# A minibinder against a bacterial LytTr DNA-binding domain protein

The binder covered a largely helical surface of its target, a bacterial LytTr DNA-binding domain protein, where a hydrophobic patch lay beside several acidic side chains. All structures here were computer models, and the effects on binding were predicted from them rather than measured.

Target sequence: MIKCIAIDDEPHALRQLAEYIEAVPYLSLEGSFESAFDACNFLHDNAIDLIFVDINMPDINGIDFVKSLSKNVKIVFITAHSEFAYEGFQLDAADYLLKPISFTDFLKSANKVNERYFQQNSSLPEIQQNRDYLFIKSEYRVIRINFKDIKYIESKREYVKIFLDGSEPITTLMSIKKLEETLPGNMFMRVHRSFIVNLDKITVVERNRIIFDNKVYIPISENYGEKFQEYMEKGFV

Starting binder, 73 residues: STPAEDVARKTVAIQKRTGDPREIKRQMRQLVKQYRMTIPDLEQLKDILMDVIPLKFEIAIKAIIYAFMRELQ

Here is the predicted structure of the unmutated complex.
Amino acid sequence: MIKCIAIDDEPHALRQLAEYIEAVPYLSLEGSFESAFDACNFLHDNAIDLIFVDINMPDINGIDFVKSLSKNVKIVFITAHSEFAYEGFQLDAADYLLKPISFTDFLKSANKVNERYFQQNSSLPEIQQNRDYLFIKSEYRVIRINFKDIKYIESKREYVKIFLDGSEPITTLMSIKKLEETLPGNMFMRVHRSFIVNLDKITVVERNRIIFDNKVYIPISENYGEKFQEYMEKGFV
Amino acid sequence: STPAEDVARKTVAIQKRTGDPREIKRQMRQLVKQYRMTIPDLEQLKDILMDVIPLKFEIAIKAIIYAFMRELQ
Repeated sequence: MIKCIAIDDEPHALRQLAEYIEAVPYLSLEGSFESAFDACNFLHDNAIDLIFVDINMPDINGIDFVKSLSKNVKIVFITAHSEFAYEGFQLDAADYLLKPISFTDFLKSANKVNERYFQQNSSLPEIQQNRDYLFIKSEYRVIRINFKDIKYIESKREYVKIFLDGSEPITTLMSIKKLEETLPGNMFMRVHRSFIVNLDKITVVERNRIIFDNKVYIPISENYGEKFQEYMEKGFV
Repeated sequence: STPAEDVARKTVAIQKRTGDPREIKRQMRQLVKQYRMTIPDLEQLKDILMDVIPLKFEIAIKAIIYAFMRELQ
């Protein structure tokens, strides 16, 4: 988890940036501020890895703010004006984004910064494995899906369909094997070549099938059923 | 005493009266103008204040001084 903050004096721009940050699974938004001075107070008491900061701000501009920081904090500048790129390079900024920012451009920048500065060869703490969600690209957008909202996942050739509690299913281009490897094994289990279930969402099991919403029957195949049988046996009183 | 030394002493007094960086900046700007401080004076002020100001205010005060230097250029 990369602990970050966002600073922009324009409330709508700040909200959009906060939404973009929250949509990226390895970023943890620790605060958002309309004033560099409010961010200064926060930084005294909190360890932050990455700052997204607007250059043009009325009380203290982003360049002067960054000059006052320690070298341990990585900076992504955000600006409406391309002429500030030279000053950003002089401050060894991690990246430079030109407004208006699409989520795609933000995600490319965040991925580059993560790979260059935060993907060390040392073992990562287990804390990053405690994420409660994942991001799925569906059509022209990225959708955040909380693990607790997933009921089950169905494979349809090249696509998977993620069935959610209280929302419409989401379809994405991804292999079910890749998704199985990404999902936490203590919450999700593959029970069929075409199905992964959320173990916490199972309420009815009948012979060799799992029943959702009294209508959906998910088969448990022999090849995948042994592990599920062991799980069910541990749950018997 | 130098202008930087005088302004530093007054800035500490301001910081003790208010914890608001915006008010600190406003009053510091008045002092910078009153003492006709130059870029070298502001560098000396920064060095003095970093030794005496509470760590809580270090980032904000440094950023304020950089802003004044930019205004003088």

From binder helix 2, P21, R22 and K25 gathered around target F37, and R22 formed a salt bridge with target D59. From helix 4, I59, A60, A63 and I64 covered the patch made by target F37, C40, I60 and L69. Farther along, binder Y66 lay against target D64 and K67, and binder R70 paired with target D64 and E87.

Each round made one or more substitutions in the working design, the best binder up to that point, and was compared with it.

## Along helix 4

Round 1 tried I59E+K62N, and predicted affinity fell sharply. Binder I59 had rested on target C40 and L69, and binder K62 on target S68, but the variant could not be placed reliably. A carboxylate on a hydrophobic patch was a likely cause, although the two substitutions were not separated.

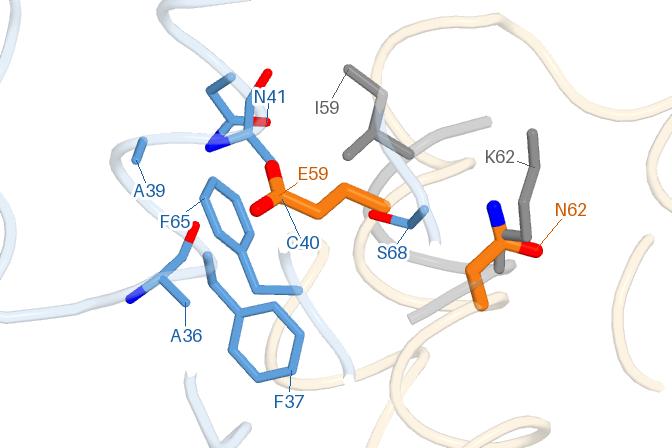
I59E+K62N overlaid on the earlier pose near target C40, F65 and S68, with old side chains in gray, new ones in orange and target residues in blue. Throughout, dashed lines are the polar contacts of just the one model drawn; some don't hold up in repeat predictions, and the text doesn't count them.

With R70M, round 2 ranked far lower. The arginine had touched target I63 and formed salt bridges with D64 and E87, despite the positive charge of target K67 nearby. Methionine offered a long side chain without the charge, and no dependable complex emerged, suggesting that the salt bridges helped anchor the helix.

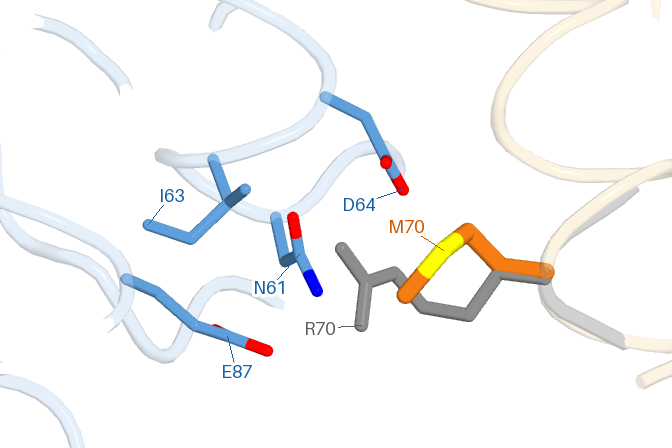
R70M overlaid on the earlier pose, beside target I63, D64 and E87.

Round 3 introduced L55P, and predicted affinity rose. Leucine and proline both only grazed target H44, so the contacts did not explain the gain. Proline may have favored a useful backbone shape in the early part of helix 4. L55P entered the working design.

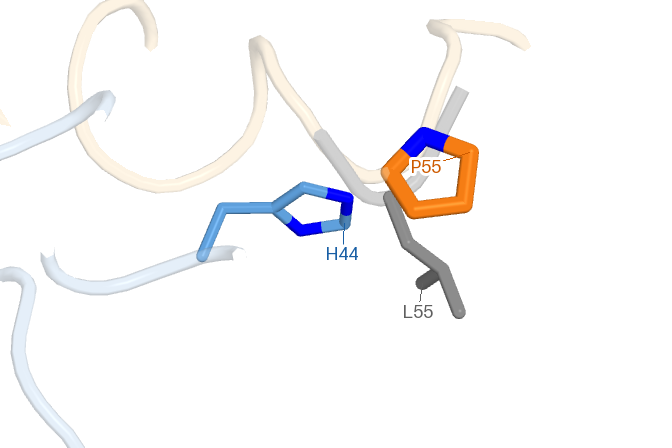
L55P beside target H44.

## Helix 2 and target F37

The round 4 variant, P21Y+K25M+E43D, ranked lower. Binder Y21 kept the contact with target F37 and added packing and a hydrogen bond to N41. Binder M25 exchanged the lysine's hydrogen bond to the target D59 backbone for packing against target F37, D59 and I60, while binder position 43 made no lasting contact. The added contacts did not account for the decline, and the set was dropped.

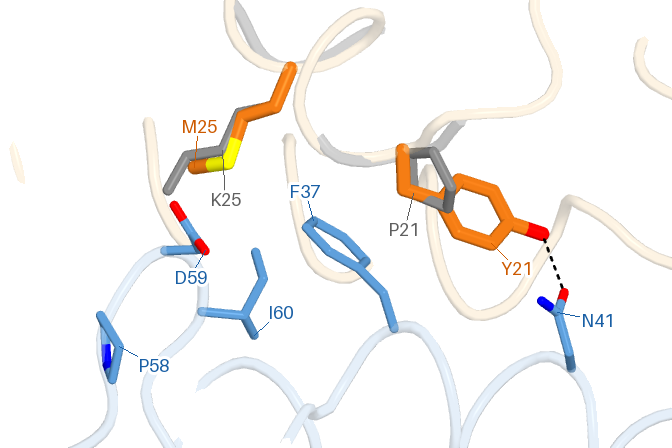
P21Y+K25M near target F37, N41, D59 and I60.

Round 5 combined P21Y+Q34E+E43D, and predicted affinity rose greatly. Binder Y21 again met target F37 and hydrogen-bonded to N41, while binder positions 34 and 43 had no stable contact before or after. An aromatic ring against phenylalanine was a plausible source of the gain, but round 4 had included it too, so the difference between those rounds lay in keeping K25, adding Q34E, or both. All three substitutions were carried forward.

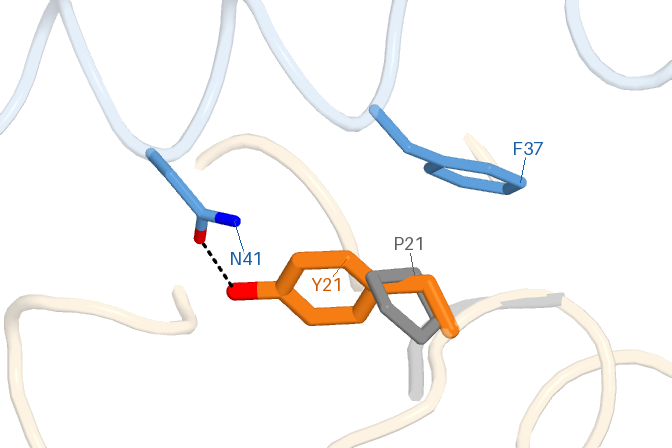
P21Y beside target F37 and N41.

## The hydrophobic patch and its polar border

Y66F, in round 6, ranked far lower. Both rings lay against target D64, K67 and S68, and binder R70 even gained packing against target D64. The tyrosine hydroxyl may have suited these polar surroundings, but no lost contact explained the size of the drop.

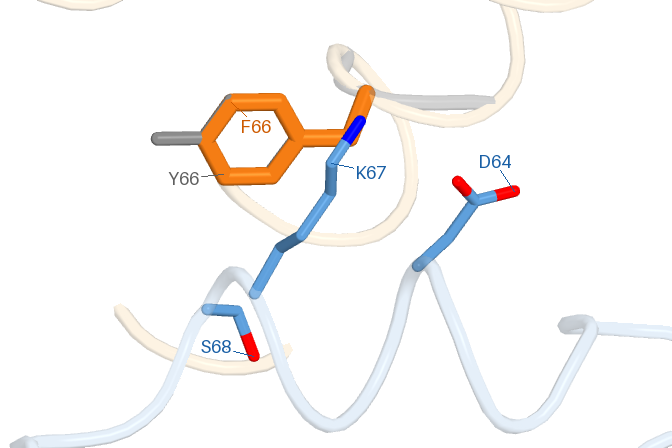
Y66F near target D64, K67 and S68, with the old binder overlaid on the new pose.

In round 7, R22Y+K56S lowered predicted affinity steeply. Binder R22 had touched target F37 and paired with D59, while binder K56 had leaned on target H44. The variant had no trustworthy binding pose. Losing the salt bridge, shortening the lysine, or both could have been responsible.

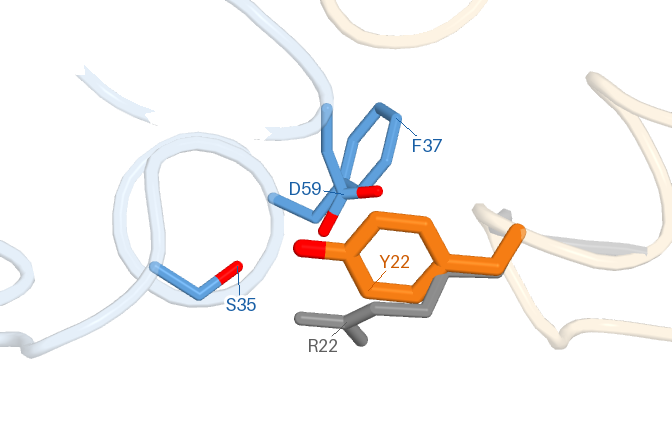
R22Y overlaid on the earlier pose near target S35, F37 and D59.

Round 8 tested I59V+Y66F+R70P, which ranked far lower. Its position on the target was uncertain. Valine offered less bulk for target C40 and L69, Y66F repeated a costly change, and proline removed the charge that paired with target D64 and E87 while probably distorting the helix. The loss could not be assigned to any one of them.

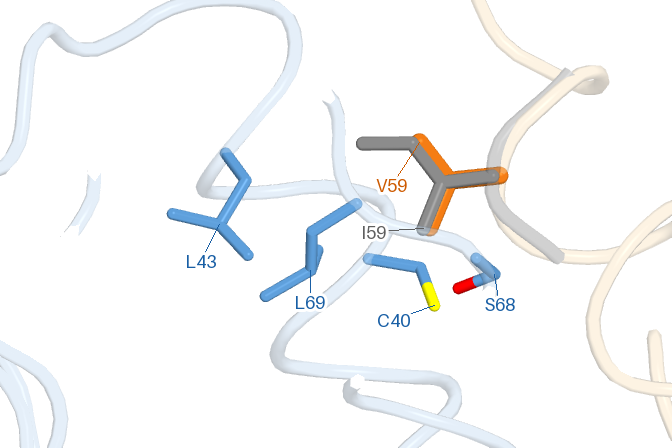
I59V overlaid on the earlier pose near target C40, L43, S68 and L69.

With Q15L+K25M in round 9, predicted affinity rose. Binder M25 again traded the hydrogen bond to the target backbone for packing against target F37, D59 and I60. Binder R22 lost its packing against target D59, as did binder A60 against target F37. Position 15, in binder helix 1, made no persistent target contact. Because K25M had also been part of the decline in round 4, the gain may have depended on Q15L or on other differences in the binder. Both substitutions joined the working design.

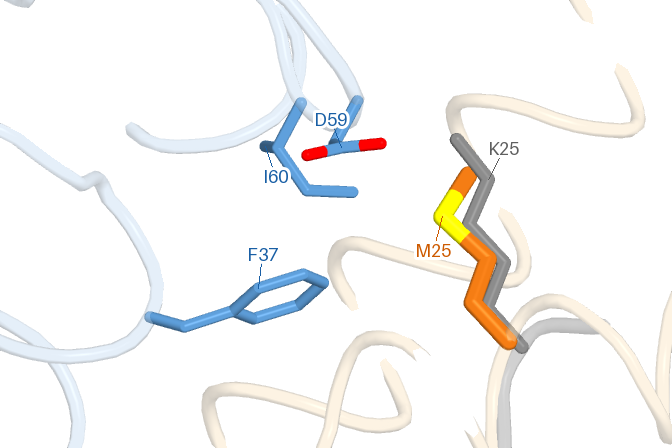
K25M beside target F37, D59 and I60.

Round 10 made M25F+D43E+K62E, and the design ranked far lower. Binder F25 touched the same target residues as methionine, binder E62 still met target S68, and binder position 43 remained without a steady partner. The contacts gave no clear reason, though a rigid ring or extra negative charge near an acidic surface might have fitted poorly.

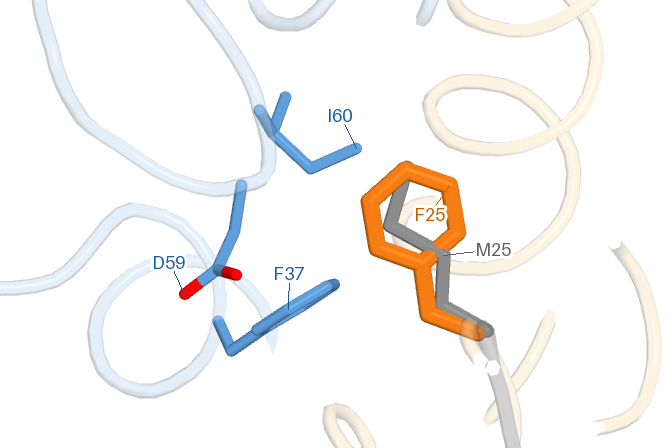
M25F near target F37, D59 and I60, with the old binder overlaid on the new pose.

P55N+I59H+A60K brought a large fall in predicted affinity in round 11. Binder I59 had covered target C40 and L69, with a backbone hydrogen bond to S68, and binder A60 had also sat against target C40. No convincing complex remained. Polar or charged groups probably suited this patch badly, although the favorable binder P55 was lost at the same time.

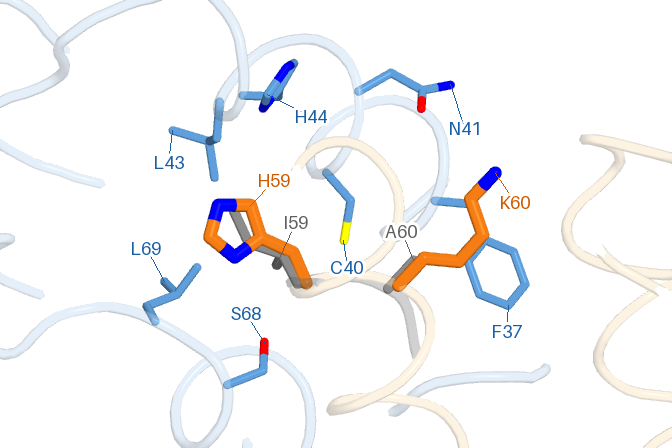
I59H+A60K overlaid on the earlier pose near target F37, C40, H44 and L69.

## The acidic edge and the helices behind the interface

Round 12 paired M25W+R70Y and ranked far lower. Tryptophan put a bulky ring where methionine had fitted against target F37, D59 and I60, and tyrosine could not replace the salt bridges to target D64 and E87. The binding mode became uncertain, as in round 2, so losing the arginine may have been enough.

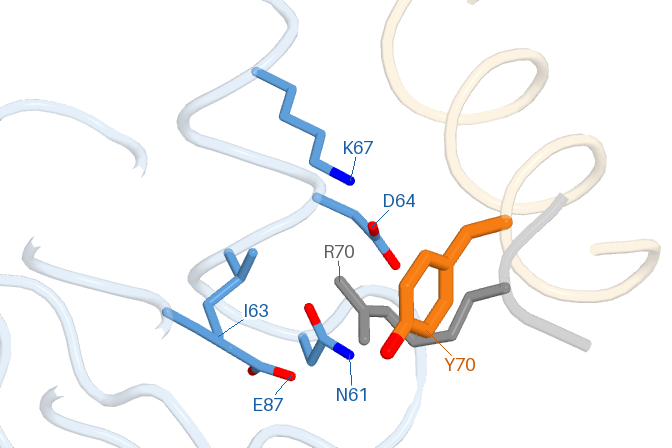
R70Y near target I63, D64, K67 and E87.

After L15K in round 13, predicted affinity fell heavily. Neither residue held a contact with the target, yet binder M25 lost its packing against target F37. This suggested an indirect role, with leucine perhaps supporting the binder's own fold and the placement of helix 2.

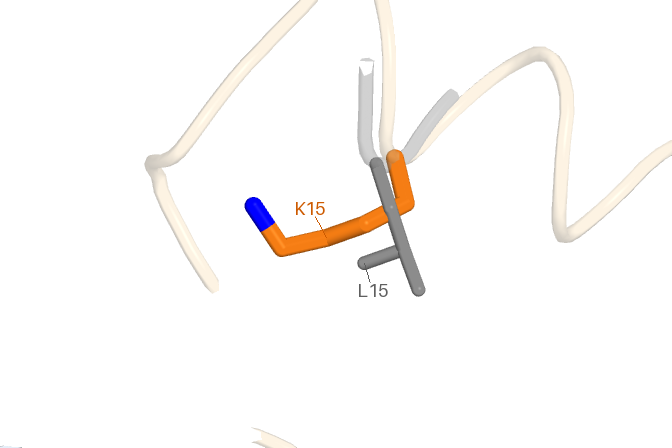
L15K, with no target residue close enough to be drawn.

The substitutions in round 14 were K62L+R70K, and the variant ranked far lower. Binder L62 kept the contact with target S68, but binder K70 only brushed target N61, D64 and E87, without the salt bridges. Arginine's longer reach and broad charged tip seemed to matter beyond charge alone, though K62L may have contributed.

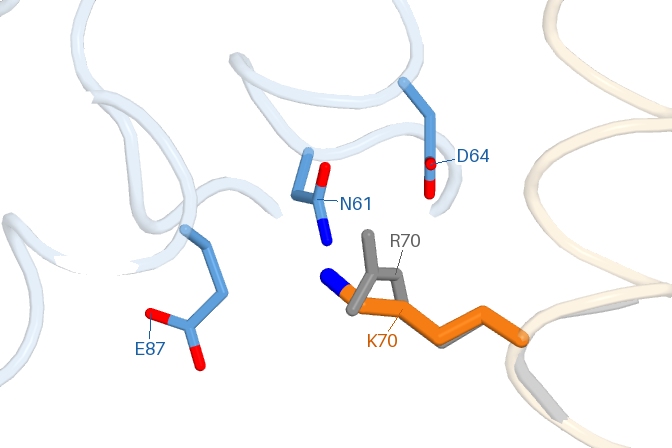
R70K near target N61, D64 and E87, with the old binder overlaid on the new pose.

## Around target C40 and F37

Round 15 tested I59R, and predicted affinity dropped sharply. A long, charged side chain replaced the isoleucine on target C40 and L69, and the binder no longer had a well-defined placement. This single substitution supported the inference from rounds 1 and 11 that the site favored a hydrophobic partner.

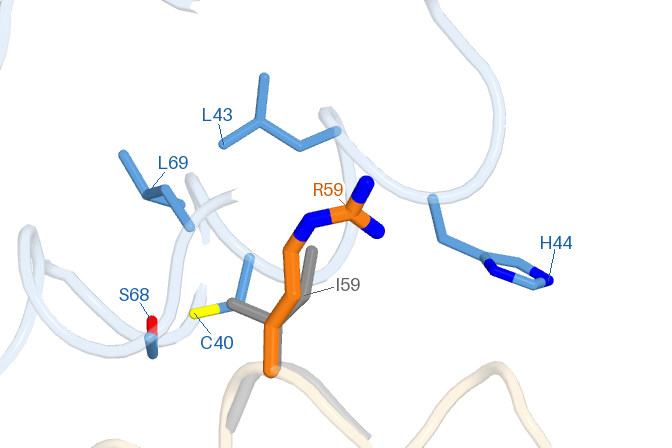
I59R near target C40, L43, H44 and L69.

A60P+A63S ranked far lower in round 16. Binder A60 had fitted against target C40 and binder A63 against target I60, whereas the variant gave no reliable pose. Proline here could have broken the helix, and serine brought a hydroxyl to a hydrophobic contact. Either might have caused the loss.

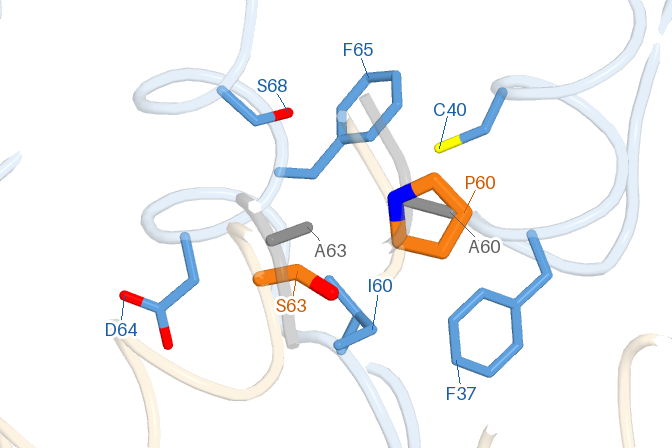
A60P+A63S overlaid on the earlier pose near target F37, C40 and I60.

In round 17, Y21S caused a steep fall in predicted affinity. Both side chains touched target F37, and the tyrosine's earlier hydrogen bond to target N41 was already absent from the working design. The larger aromatic surface therefore seemed the valuable feature, consistent with a role for P21Y in round 5.

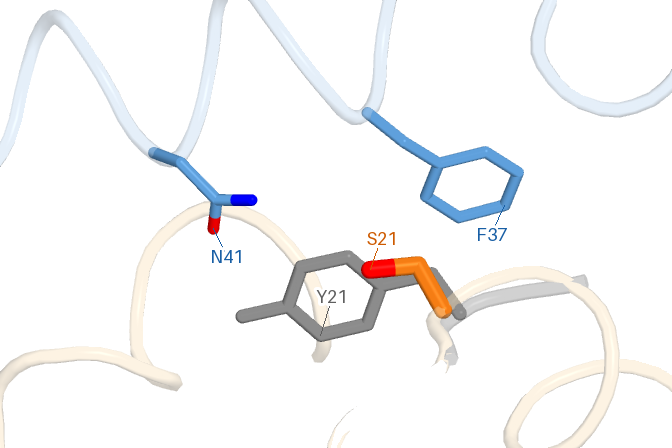
Y21S beside target F37 and N41.

Round 18 tried I59L+Y66F+A67S, which ranked lower. Binder L59 still covered target C40 and L69 and also reached L43, but lacked the backbone hydrogen bond to target S68. Binder F66 kept the tyrosine's partners, and binder S67, like alanine, only skimmed target D59, I60 and D64. Binder M25 also lost contact with target F37. Since Y66F had been costly alone, leucine's own effect remained unclear.

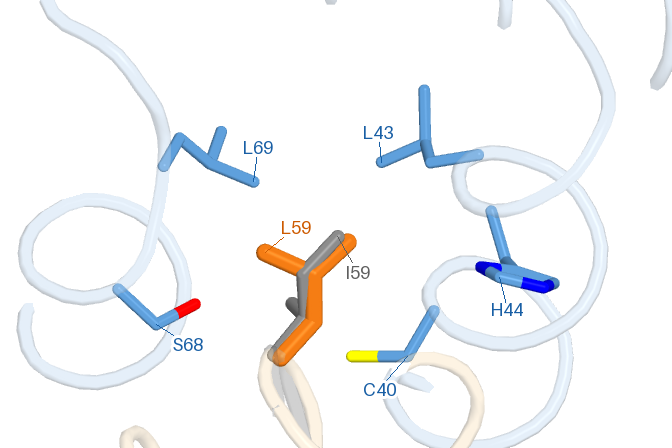
I59L near target C40, L43, S68 and L69.

## The whole interface

The best design was the working design from round 9, which carried Q15L+P21Y+K25M+Q34E+E43D+L55P. It ranked far higher than the starting binder, and its interface was modelled with confidence.

Final binder: STPAEDVARKTVAILKRTGDYREIMRQMRQLVKEYRMTIPDLDQLKDILMDVIPPKFEIAIKAIIYAFMRELQ

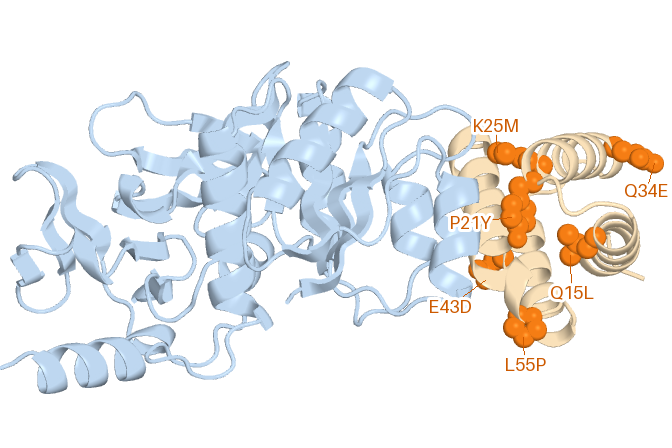
The final complex, with the target in pale blue, the binder in pale orange and side chains that differ from the start as orange spheres.

The predictions favored hydrophobic cover for target F37, C40, I60 and L69, flanked by arginines paired with the target's acids. On binder helix 2, that meant an aromatic Y21 against target F37 and R22 reaching target D59. A flexible M25 fitted alongside them, although neither R22 nor M25 was tested alone. On binder helix 4, it meant an aliphatic I59, small alanines at 60 and 63 (changed only in combinations), tyrosine rather than phenylalanine at 66, and R70 for target D64 and E87. Binder L15 and P55 were also favored despite little or no target contact.

The changes to avoid, by these predictions, were charge at binder position 59, a small serine at 21, lysine at 15, and loss of the Y66 hydroxyl or of R70. Combinations that put large rings at 25, proline at 60 or 70, or even lysine at 70 also ranked far lower.